Scientist: The target is a DUF4325 domain-containing protein from Campylobacterales, possibly just one domain of it: MSVVRIKDFLESDFAGSRKVGEIVREDIQNKLSKRNNGVTLDFVGVNMITQSFGDEIIGIMTRVHGIAFIKHNIRLVNHNNDIKDILNYVVRYSKKHFNEDVA

The starting binder is an antibody Fv: VH: QVQLQESGPGLVKPSETLSLTCTVSGGSSENPIDSWIRQPPGKGLEWIGYITPSGRTNYNPSLKSRVTISVDTAKNQFSLNLNSVTAADTAVYYCAREYFTGTSGGYYVFDSWVWGQGTPVTVSS VL: DIVMTQSPLSLPVTPGEPASMSCRSSQSLENIVGFNDLDWYLQKPGQSPQLLIYLASDRHSGVSDRFSGSGSGTNFTLKISRVEAEDVGVYYCMQDDDDTDTFGPGTKVDIK

A model of the two together, with the target as the first chain:
Amino acid sequence: MSVVRIKDFLESDFAGSRKVGEIVREDIQNKLSKRNNGVTLDFVGVNMITQSFGDEIIGIMTRVHGIAFIKHNIRLVNHNNDIKDILNYVVRYSKKHFNEDVA
Amino acid sequence: QVQLQESGPGLVKPSETLSLTCTVSGGSSENPIDSWIRQPPGKGLEWIGYITPSGRTNYNPSLKSRVTISVDTAKNQFSLNLNSVTAADTAVYYCAREYFTGTSGGYYVFDSWVWGQGTPVTVSS
Amino acid sequence: DIVMTQSPLSLPVTPGEPASMSCRSSQSLENIVGFNDLDWYLQKPGQSPQLLIYLASDRHSGVSDRFSGSGSGTNFTLKISRVEAEDVGVYYCMQDDDDTDTFGPGTKVDIK
């Protein structure tokens, strides 16, 4: 199981940048392509994210691959309740918009 | 405030097609999910299916072979066709919209379903 | 397909007293974020269903704090701390975890 430590991409405890989110998503996708048994997203040291960051790291892939793929391949750990709320909005929107525009 | 109203015939003959339309008024919703739900007399709610603004559908597997849901975004309407009806299709039919209120950047605050009042449909000779 | 069950199917209640009902799913409703995709609806006599609780435990806007939801995985509970006459109706749980929506059979709440 590959691990992506979100904090490693940040200069603070706040993940607010869509550009950084794109970099994290590329790392996730790269790890998924390498004989992979799934990817764990580790939020240790992360206090808050924006919806745009959340969309980059999980929303886009949910819209491209569907919720079944995401449930099979992605695990989330150490995310606090504020991060859970944001990611839930992103995932819930994205699962109903599978194969629609990736905006 | 968003409002939904079902319309269509209240009586349909066996083997014919049940056709209903839902008209949406009273505001705009970003990327709505539009659904049909029915309730046979004295029984529980049964989800029929949904359609997205792009026309993507998903249907209850038990009804999928007979159901078509369509959208007309210009008229702000979506429709249900249920083919080859029998007495078992007698029910109150509800339309509903799940919508997300947009924020900056197109991301959403979660909202609830808005339901129509329901329209009774009887399948009888 | 996810099968939803509810118990009891009929729940006679006395105004002023608490009430409790349960919902079970054939599969876990926990999503990848750690919330449970389980909603509770009330259908009052002659009305359309209305949302009470979403994500198993969060009250919808305007819903009395007399209603509370709890549970996780496959087992969920709705409680009313003090039943009022206006609480009469059928309570449905609904799963929204997969790409389909499935209602439970309902718990009919009536005054004794």
């Amino acid at each position: 199981m590959s691990v992506v430590r979100i904090k490693d991409f940040l200069e603070s405890d706040f993940a607010g940048s869509r550009k950084v989110g794109e970099i994290v998503r590329e790392d996730i996708q790269n790890k998924l392509s390498k004989r992979n048994n799934g990817v764990t997203l580790d939020f240790v040291g992360v206090n808050m994210i924006t919806q745009s960051f959340g969309d980059e790291i999980i929303g886009i892939m949910t819209r491209v691959h569907g919720i079944a793929f995401i449930k099979h391949n992605i695990r989330l750990v150490n995310h606090n309740n504020d991060i859970k709320d944001i990611l839930n909005y992103v995932v819930r929107y994205s699962k109903k918009h599978f194969n629609e525009d990736v905006a | 405030q968003v409002q939904l109203q079902e319309s269509g015939p209240g009586l349909v003959k066996p083997s014919e097609t049940l056709s209903l339309t839902c008209t949406v008024s009273g505001g705009s919703s970003e990327n709505p999910i539009d659904s049909w739900i029915r309730q046979p007399p004295g029984k529980g709610l049964e989800w029929i299916g949904y359609i997205t603004p792009s026309g993507r559908t998903n249907y209850n597997p038990s009804l999928k072979s007979r159901v078509t849901i369509s959208v007309d975004t210009a008229k702000n309407q979506f429709s249900l066709n249920l083919n080859s009806v029998t007495a078992a299709d007698t029910a109150v039919y509800y339309c509903a919209r799940e919508y997300f209120t947009g924020t900056s950047g197109g991301y959403y605050v979660f909202d609830s379903w808005v339901w129509g009042q329901g329209t009774p449909v009887t399948v009888s000779s | 397909d996810i099968v939803m069950t509810q118990s009891p199917l009929s729940l006679p209640v006395t105004p002023g007293e608490p009430a409790s009902m349960s919902c079970r799913s054939s599969q876990s409703l926990e999503n990848i974020v750690g919330f449970n995709d389980l909603d509770w609806y009330l259908q009052k006599p002659g009305q359309s269903p209305q949302l009470l609780i979403y994500l198993a435990s969060d009250r919808h806007s305007g819903v009395s704090d007399r209603f509370s939801g709890s549970g996780s995985g496959t087992n969920f509970t709705l409680k009313i701390s003090r039943v009022e006459a206006e609480d009469v109706g059928v309570y449905y749980c609904m799963q929204d975890d997969d790409d389909t929506d499935t209602f439970g059979p309902g718990t009919k709440v009536d005054i004794k």

What does the site look like?

Colleague: It centres on the target's helix from Lys84 to Lys96 and the loop from His97 to Glu100, with neighbouring helices and strands alongside. Every structure and binding effect here is a computed prediction, with no experimental measurement behind it. HC and LC mark the binder's heavy and light chains, each numbered sequentially rather than by an antibody scheme. Each mutant is compared with the parent, the best design so far. The starting design has no reliable placement on the target.

Scientist: What does HC Ser54 to Thr do, in CDR-H2?

Colleague: The prediction is essentially unchanged. Neither version settles into a dependable pose, so there are no contacts to interpret, and the parent stays.

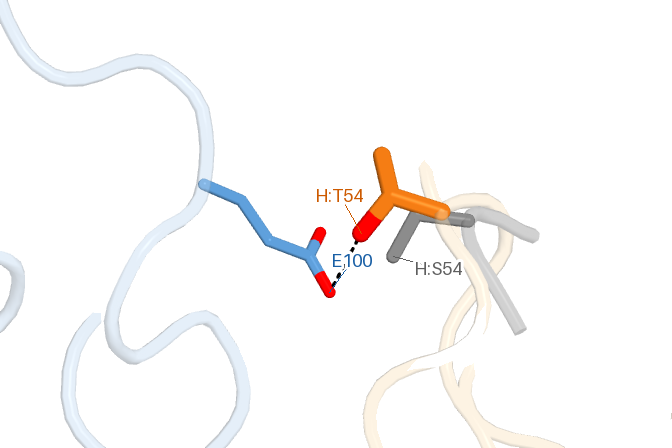
HC Ser54 to Thr near target Glu100, with the old side chain gray, the new one orange and target residues blue. The close-ups each come from a single predicted structure, whose polar contacts are dashed; the description keeps to bonds found in a majority of the models.

Scientist: And LC Phe35 to Tyr, in CDR-L1?

Colleague: Predicted affinity rises sharply, and this becomes the parent. The binder now has a defined pose, with LC Tyr35 resting against target Lys84 and Asn88 and hydrogen bonding to target Asp85. Tyrosine adds only a hydroxyl, so that bond plausibly helps fix the ring at the start of the helix.

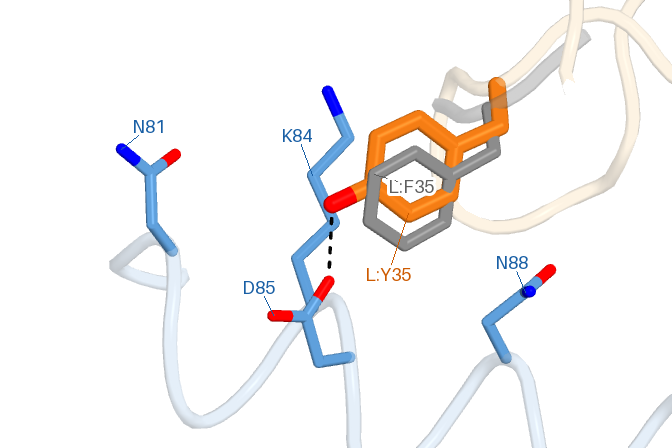
LC Phe35 to Tyr, with target Asn81, Lys84, Asp85 and Asn88.

Scientist: How about HC Phe100 to Leu, HC Tyr107 to Val and LC Gly34 to Met together?

Colleague: The mutant comes out far behind in the prediction and is dropped. In the parent's CDR-H3, HC Phe100 lies against target Tyr89 and Arg92, and HC Tyr107 against target Ile86, while LC Gly34 grazes target Lys84. The mutant has no trustworthy pose. Smaller CDR-H3 side chains or crowding in CDR-L1 could be responsible, but their effects can't be separated.

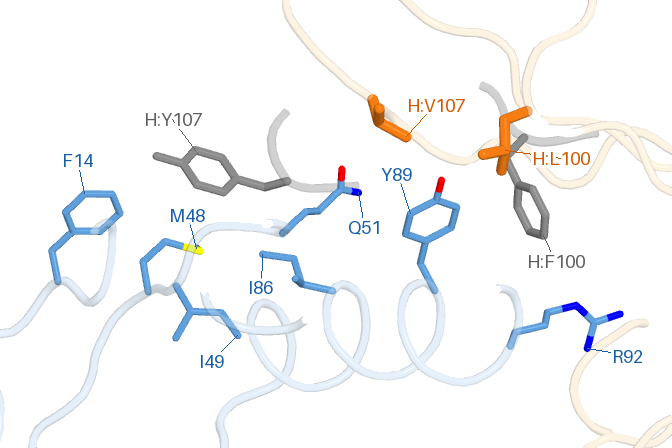
HC Tyr107 to Val and HC Phe100 to Leu, laid onto the parent's pose, with target residues including Ile86, Tyr89 and Arg92.

Scientist: What if LC Asp37, LC Asp96 and LC Asp101 each go to Asn?

Colleague: The modelled interface deteriorates badly, so the parent stays. LC Asp37 in CDR-L1 forms a salt bridge with target Lys95. In CDR-L3, LC Asp96 pairs with target Arg92 and Lys96, and LC Asp101 with target Lys96. Asparagine keeps the shape and some hydrogen bonding, but these charge pairs vanish. That suggests this basic patch favors negative charge, without showing which aspartate matters most.

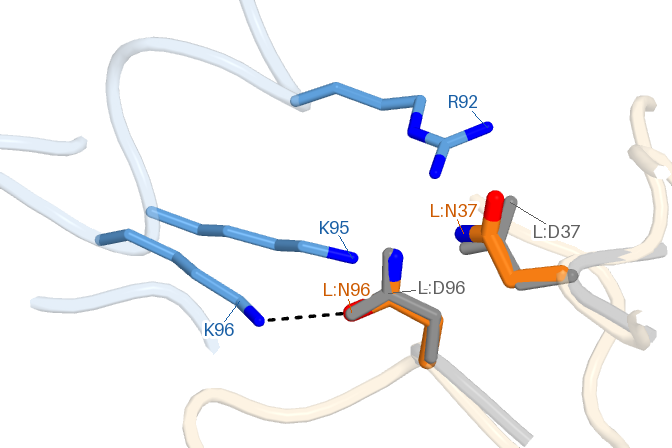
LC Asp96 to Asn and LC Asp37 to Asn, with target Arg92, Lys95 and Lys96.

Scientist: What about LC Ser28 to Glu, in CDR-L1?

Colleague: Predicted affinity falls, and the change is discarded. The serine only brushes target Lys71, and the glutamate finds no lasting partner. The contacts don't explain the decline.

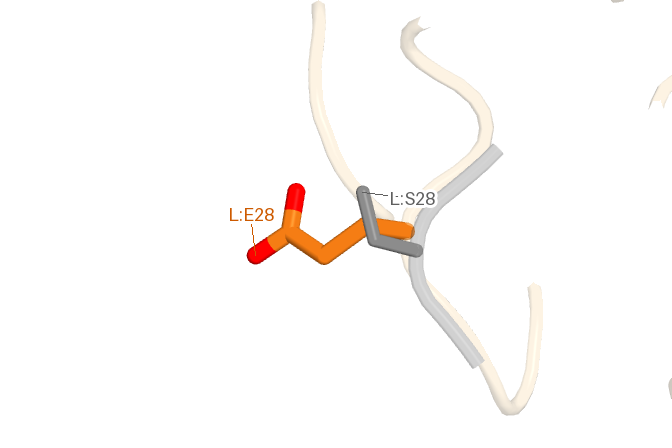
LC Ser28 to Glu, with no target residue close enough to be drawn.

Scientist: Suppose HC Tyr107 to Leu and LC Ile32 to Phe are combined with LC Asp96 to Asn.

Colleague: That is predicted to be very harmful, and none of it is kept. The leucine loses the tyrosine's contact with target Ile86. LC Ile32 sits among the target's hydrophobic Ile58, Ile70, Ile74, Leu76 and Val91, and phenylalanine keeps that packing while also reaching target Lys71. LC Asn96 again gives up the salt bridges. It appears in both charge-removing mutants, which makes it a suspect, though neither isolates it.

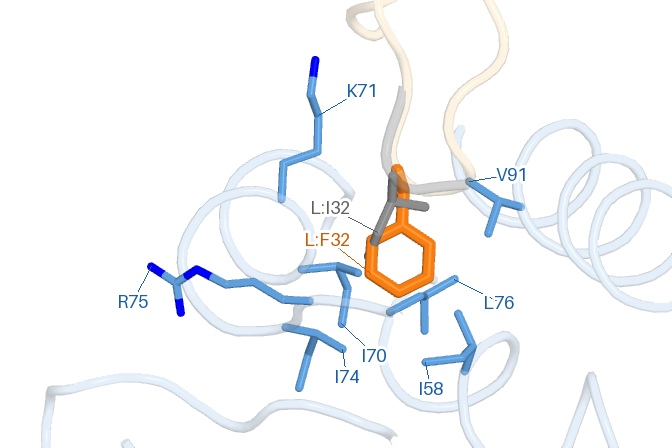
LC Ile32 to Phe, with target residues including Ile58, Ile70, Ile74, Leu76 and Val91.

Scientist: How does HC Glu98 to Arg fare, in CDR-H3?

Colleague: It comes out behind in the prediction, leaving the parent in place. The glutamate forms salt bridges with target Arg92 and Lys96, whereas arginine puts a positive charge beside them. Repulsion probably outweighs the contacts that CDR-H2 picks up elsewhere.

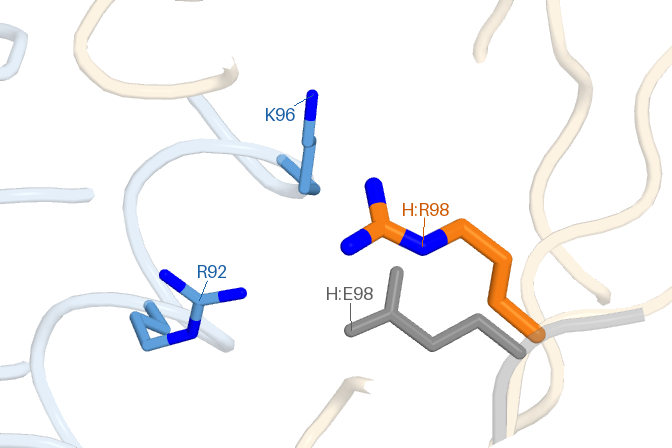
HC Glu98 to Arg, with target Arg92 and Lys96.

Scientist: And LC Tyr35 to Glu?

Colleague: Predicted affinity falls steeply, so tyrosine stays. Glutamate still leans on target Lys84, but loses the packing on target Asn88 and sets a negative charge beside target Asp85 in place of the hydrogen bond. A salt bridge from HC Asp111 to target Arg92 also goes. Taken with the phenylalanine result, this suggests the position favors an uncharged ring that can donate a hydrogen bond.

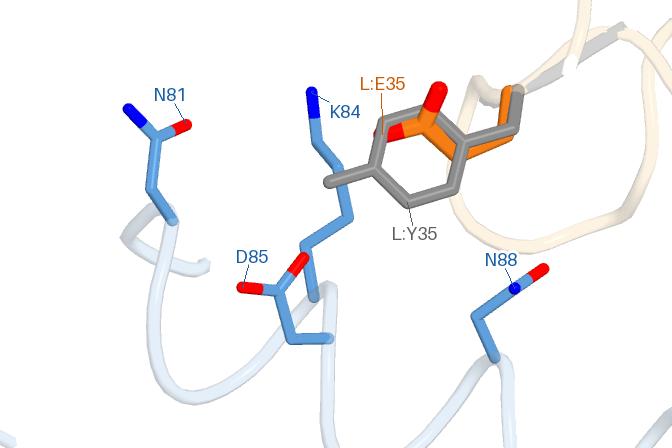
LC Tyr35 to Glu, with target Asn81, Lys84, Asp85 and Asn88.

Scientist: What happens with HC Thr52 to Asn, in CDR-H2?

Colleague: The modelled interface improves, and this is the new parent. Threonine simply rests on target His97, while asparagine hydrogen bonds to the backbone of target Lys96 and Phe98. Its amide seems well suited to backbone exposed where the helix ends. HC Asn31 also gains hydrogen bonds to target Tyr93 and His97, and HC Pro53 settles against that histidine, although LC Asp97 loses a backbone hydrogen bond with target Lys95.

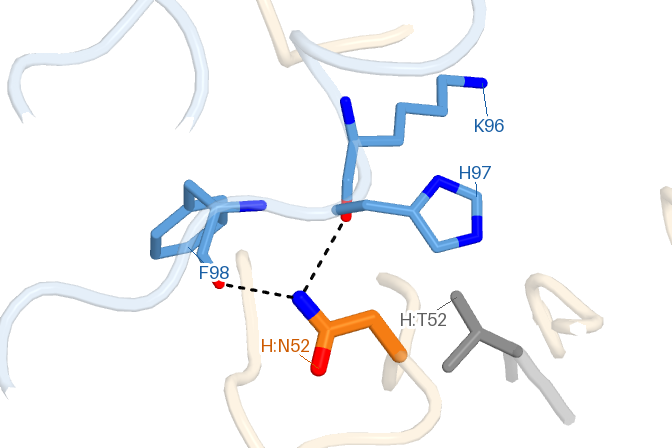
HC Thr52 to Asn, with target Lys96, His97 and Phe98.

Scientist: And nearby, HC Ser54 to Lys?

Colleague: Predicted affinity holds level, and the parent stays. Serine lies against target Asn99, which lysine only skims, and HC Arg56 loses its packing on target Glu100. These peripheral contacts appear to count for little.

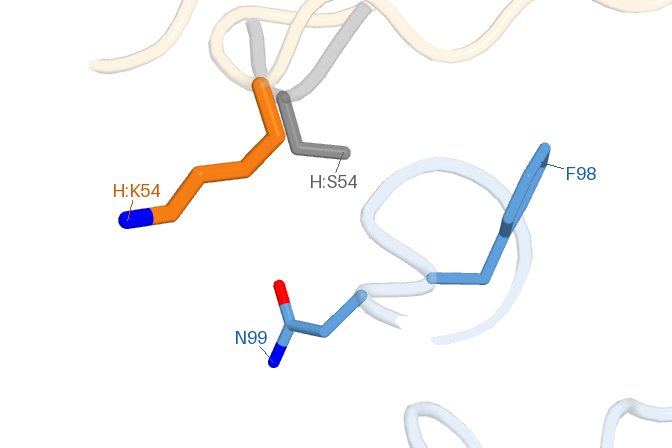
HC Ser54 to Lys, with target Phe98 and Asn99.

Scientist: What does HC Phe100 to Val do?

Colleague: It is predicted to be harmless, but offers no gain and isn't kept. The ring now sits against target Tyr93 and His97, and valine retains only the Tyr93 contact. HC Tyr107 gains a backbone hydrogen bond with target Gln51. An aromatic ring seems dispensable at HC position 100 in this parent.

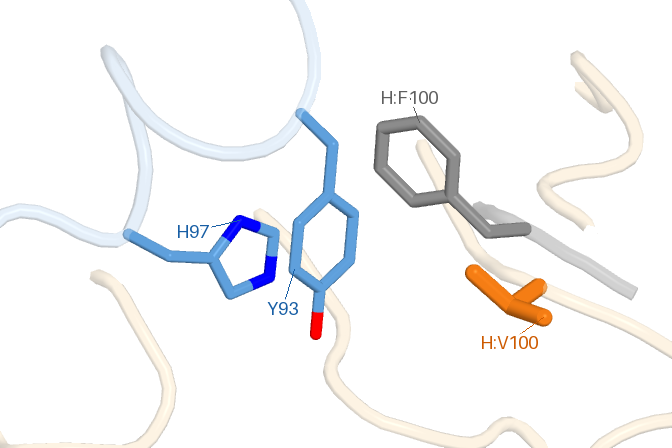
HC Phe100 to Val, with target Tyr93 and His97.

Scientist: How about HC Arg56 to Gly, HC Tyr107 to Lys and HC Phe110 to Leu?

Colleague: This mutant comes out ahead in the prediction, and all three changes pass into the parent. Glycine gives up the arginine's packing on target Phe98 and its salt bridge with target Glu100. HC position 107 moves from target Gln51 to lie against target Asp85, where a positive lysine may be welcome. HC Leu110 keeps the phenylalanine's contact with target Arg92, but not with Tyr89. Elsewhere, HC Phe100 gains packing on target Arg92, while LC Asp37 and LC Asp101 lose their salt bridges. With so much lost, the contacts don't readily explain the gain, and no single change can take the credit.

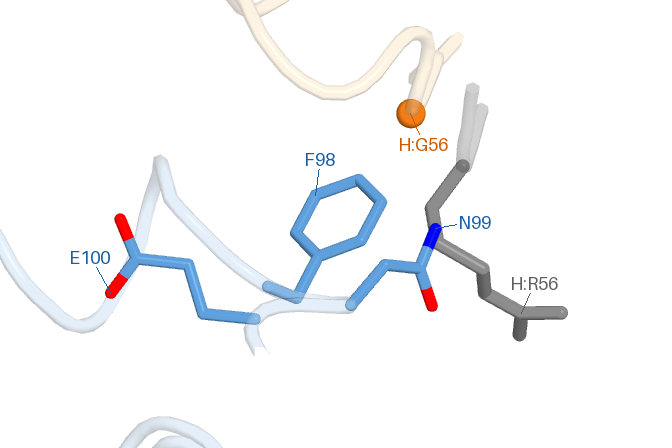
HC Arg56 to Gly, with target Phe98, Asn99 and Glu100.

Scientist: What about HC Ser54 to Lys with LC Asp97 to Val and LC Asp101 to Tyr?

Colleague: The modelled interface is no better or worse, so the parent stands. The lysine reaches target Asn99 and the backbone of His97, but comes near the positive target Arg63. Valine forfeits the salt bridge from LC Asp97 to target Lys71. Tyrosine packs against and hydrogen bonds to target Lys96, which LC Asp101 now hardly reaches. Gains and losses may cancel.

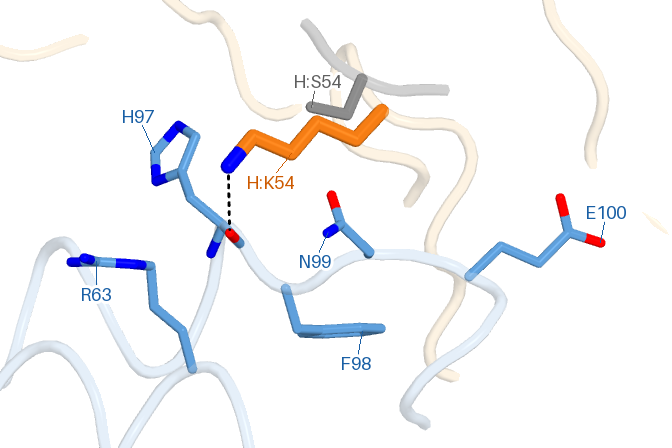
HC Ser54 to Lys, with target Arg63, His97, Phe98, Asn99 and Glu100.

Scientist: And HC Gly56 to Arg, HC Thr101 to Tyr and HC Leu110 to Phe?

Colleague: Predicted affinity stays about the same, and the parent is retained. The restored arginine packs on target Phe98 and forms salt bridges with target Glu100 and Asp101. HC Tyr101 makes a backbone hydrogen bond with target Tyr89, while HC Phe110 loses the leucine's contact with target Arg92. Undoing two of the earlier three changes costs nothing evident, which hints that HC Lys107 matters, though the new tyrosine clouds the comparison.

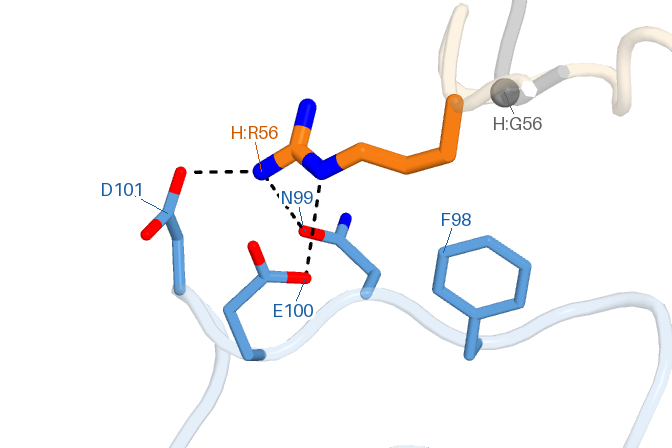
HC Gly56 to Arg, with target Phe98, Asn99, Glu100 and Asp101.

Scientist: What does HC Ser54 to Lys do alone in this parent?

Colleague: It is predicted to be neutral and isn't adopted. Serine has only glancing contact with the target loop. Lysine packs on target Asn99 but approaches target Arg63, so any benefit may be offset by the like charge.

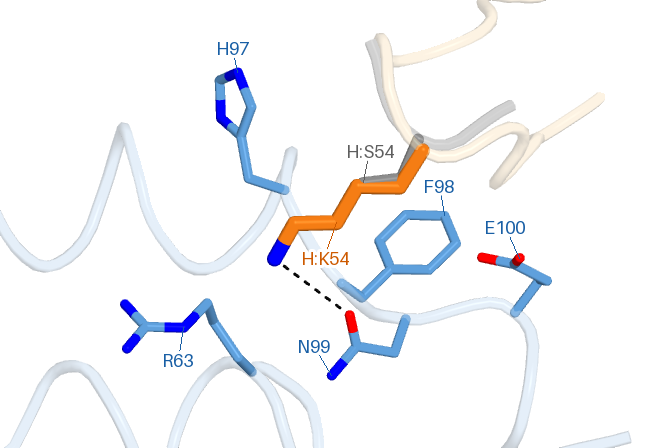
HC Ser54 to Lys, shown with target Arg63 and the loop from His97 to Glu100.

Scientist: And HC Phe100 to Val in this parent?

Colleague: Again the prediction is a tie, and phenylalanine stays. The ring spans target Tyr89, Arg92, Tyr93 and His97, while valine reaches only Tyr89. A residue can evidently touch a broad surface without that coverage being essential.

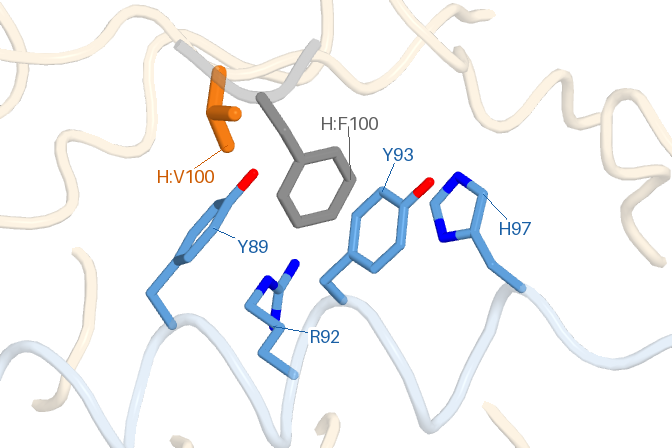
HC Phe100 to Val, with target Tyr89, Arg92, Tyr93 and His97.

Scientist: What about HC Asn31 to Asp, HC Lys107 to Arg and LC Asp97 to Leu?

Colleague: Together they are predicted to be harmless, with no gain to carry forward. In CDR-H1, aspartate preserves the asparagine's packing and hydrogen bonds with target Tyr93 and His97. Arginine turns the contact with target Asp85 into a salt bridge. Leucine trades the bridge to target Lys71 for a backbone hydrogen bond with target Lys95.

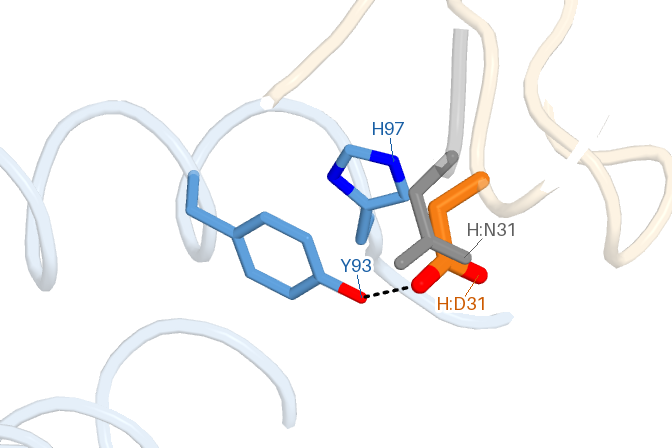
HC Asn31 to Asp, with target Tyr93 and His97.

Scientist: And HC Ser54 to Gln, HC Tyr108 to Gly and LC Asp101 to Asn?

Colleague: The mutant draws level in the prediction, so the parent stays. Glutamine, like serine, only skirts the target loop. Glycine removes the tyrosine's packing on target Ile86 and Tyr89, and LC Asn101 loses a faint contact with target Lys96. Target Arg92 loses its salt bridge with HC Glu98 but gains one with LC Asp37, and HC Lys107 makes a backbone hydrogen bond with target Asn88. This rearrangement may compensate.

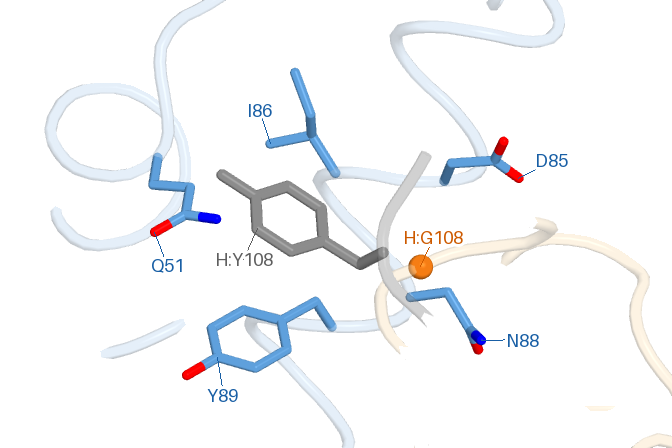
HC Tyr108 to Gly, with target Gln51, Asp85, Ile86, Asn88 and Tyr89.

Scientist: Which design is best overall?

Colleague: The one carrying LC Tyr35 with HC Asn52, Gly56, Lys107 and Leu110. It comes out far ahead of the start in the prediction, with a confidently modelled interface. Its sequence is: VH: QVQLQESGPGLVKPSETLSLTCTVSGGSSENPIDSWIRQPPGKGLEWIGYINPSGGTNYNPSLKSRVTISVDTAKNQFSLNLNSVTAADTAVYYCAREYFTGTSGGKYVLDSWVWGQGTPVTVSS VL: DIVMTQSPLSLPVTPGEPASMSCRSSQSLENIVGYNDLDWYLQKPGQSPQLLIYLASDRHSGVSDRFSGSGSGTNFTLKISRVEAEDVGVYYCMQDDDDTDTFGPGTKVDIK

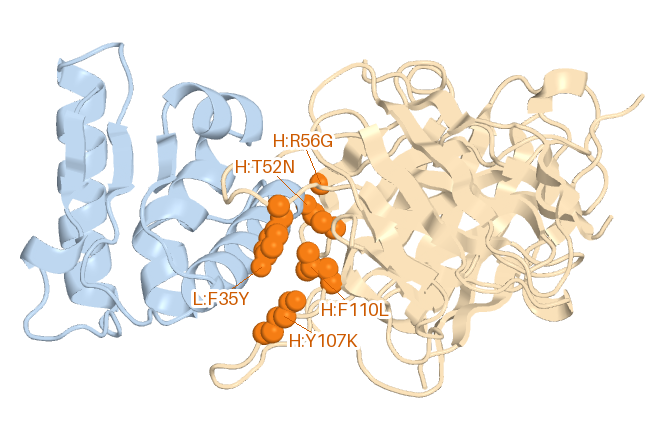
The whole final complex, with the target pale blue, the binder pale orange and side chains that differ from the start as orange spheres.

Scientist: So what does this target want from a binder?

Colleague: The predictions favor tyrosine at LC position 35, packing by target Lys84 and Asn88 and bonding to Asp85, and asparagine at HC position 52 to meet the backbone of target Lys96 and Phe98. Between them, target Arg92, Lys95 and Lys96 favor acidic partners, supplied by HC Glu98 and LC Asp96.

With less direct support, the models favor hydrophobic LC Ile32 and Val33 against target Leu76 and its neighbours, a hydrogen-bonding residue at HC position 31, and lysine or arginine at HC position 107 beside target Asp85. HC positions 54 and 100 and LC positions 97 and 101 look tolerant in the later parents, though only the HC pair is changed singly.

The things to avoid, by these predictions, are a positive charge facing target Arg92 and Lys96, a negative charge at LC position 35 beside target Asp85, and neutralizing the LC aspartates together.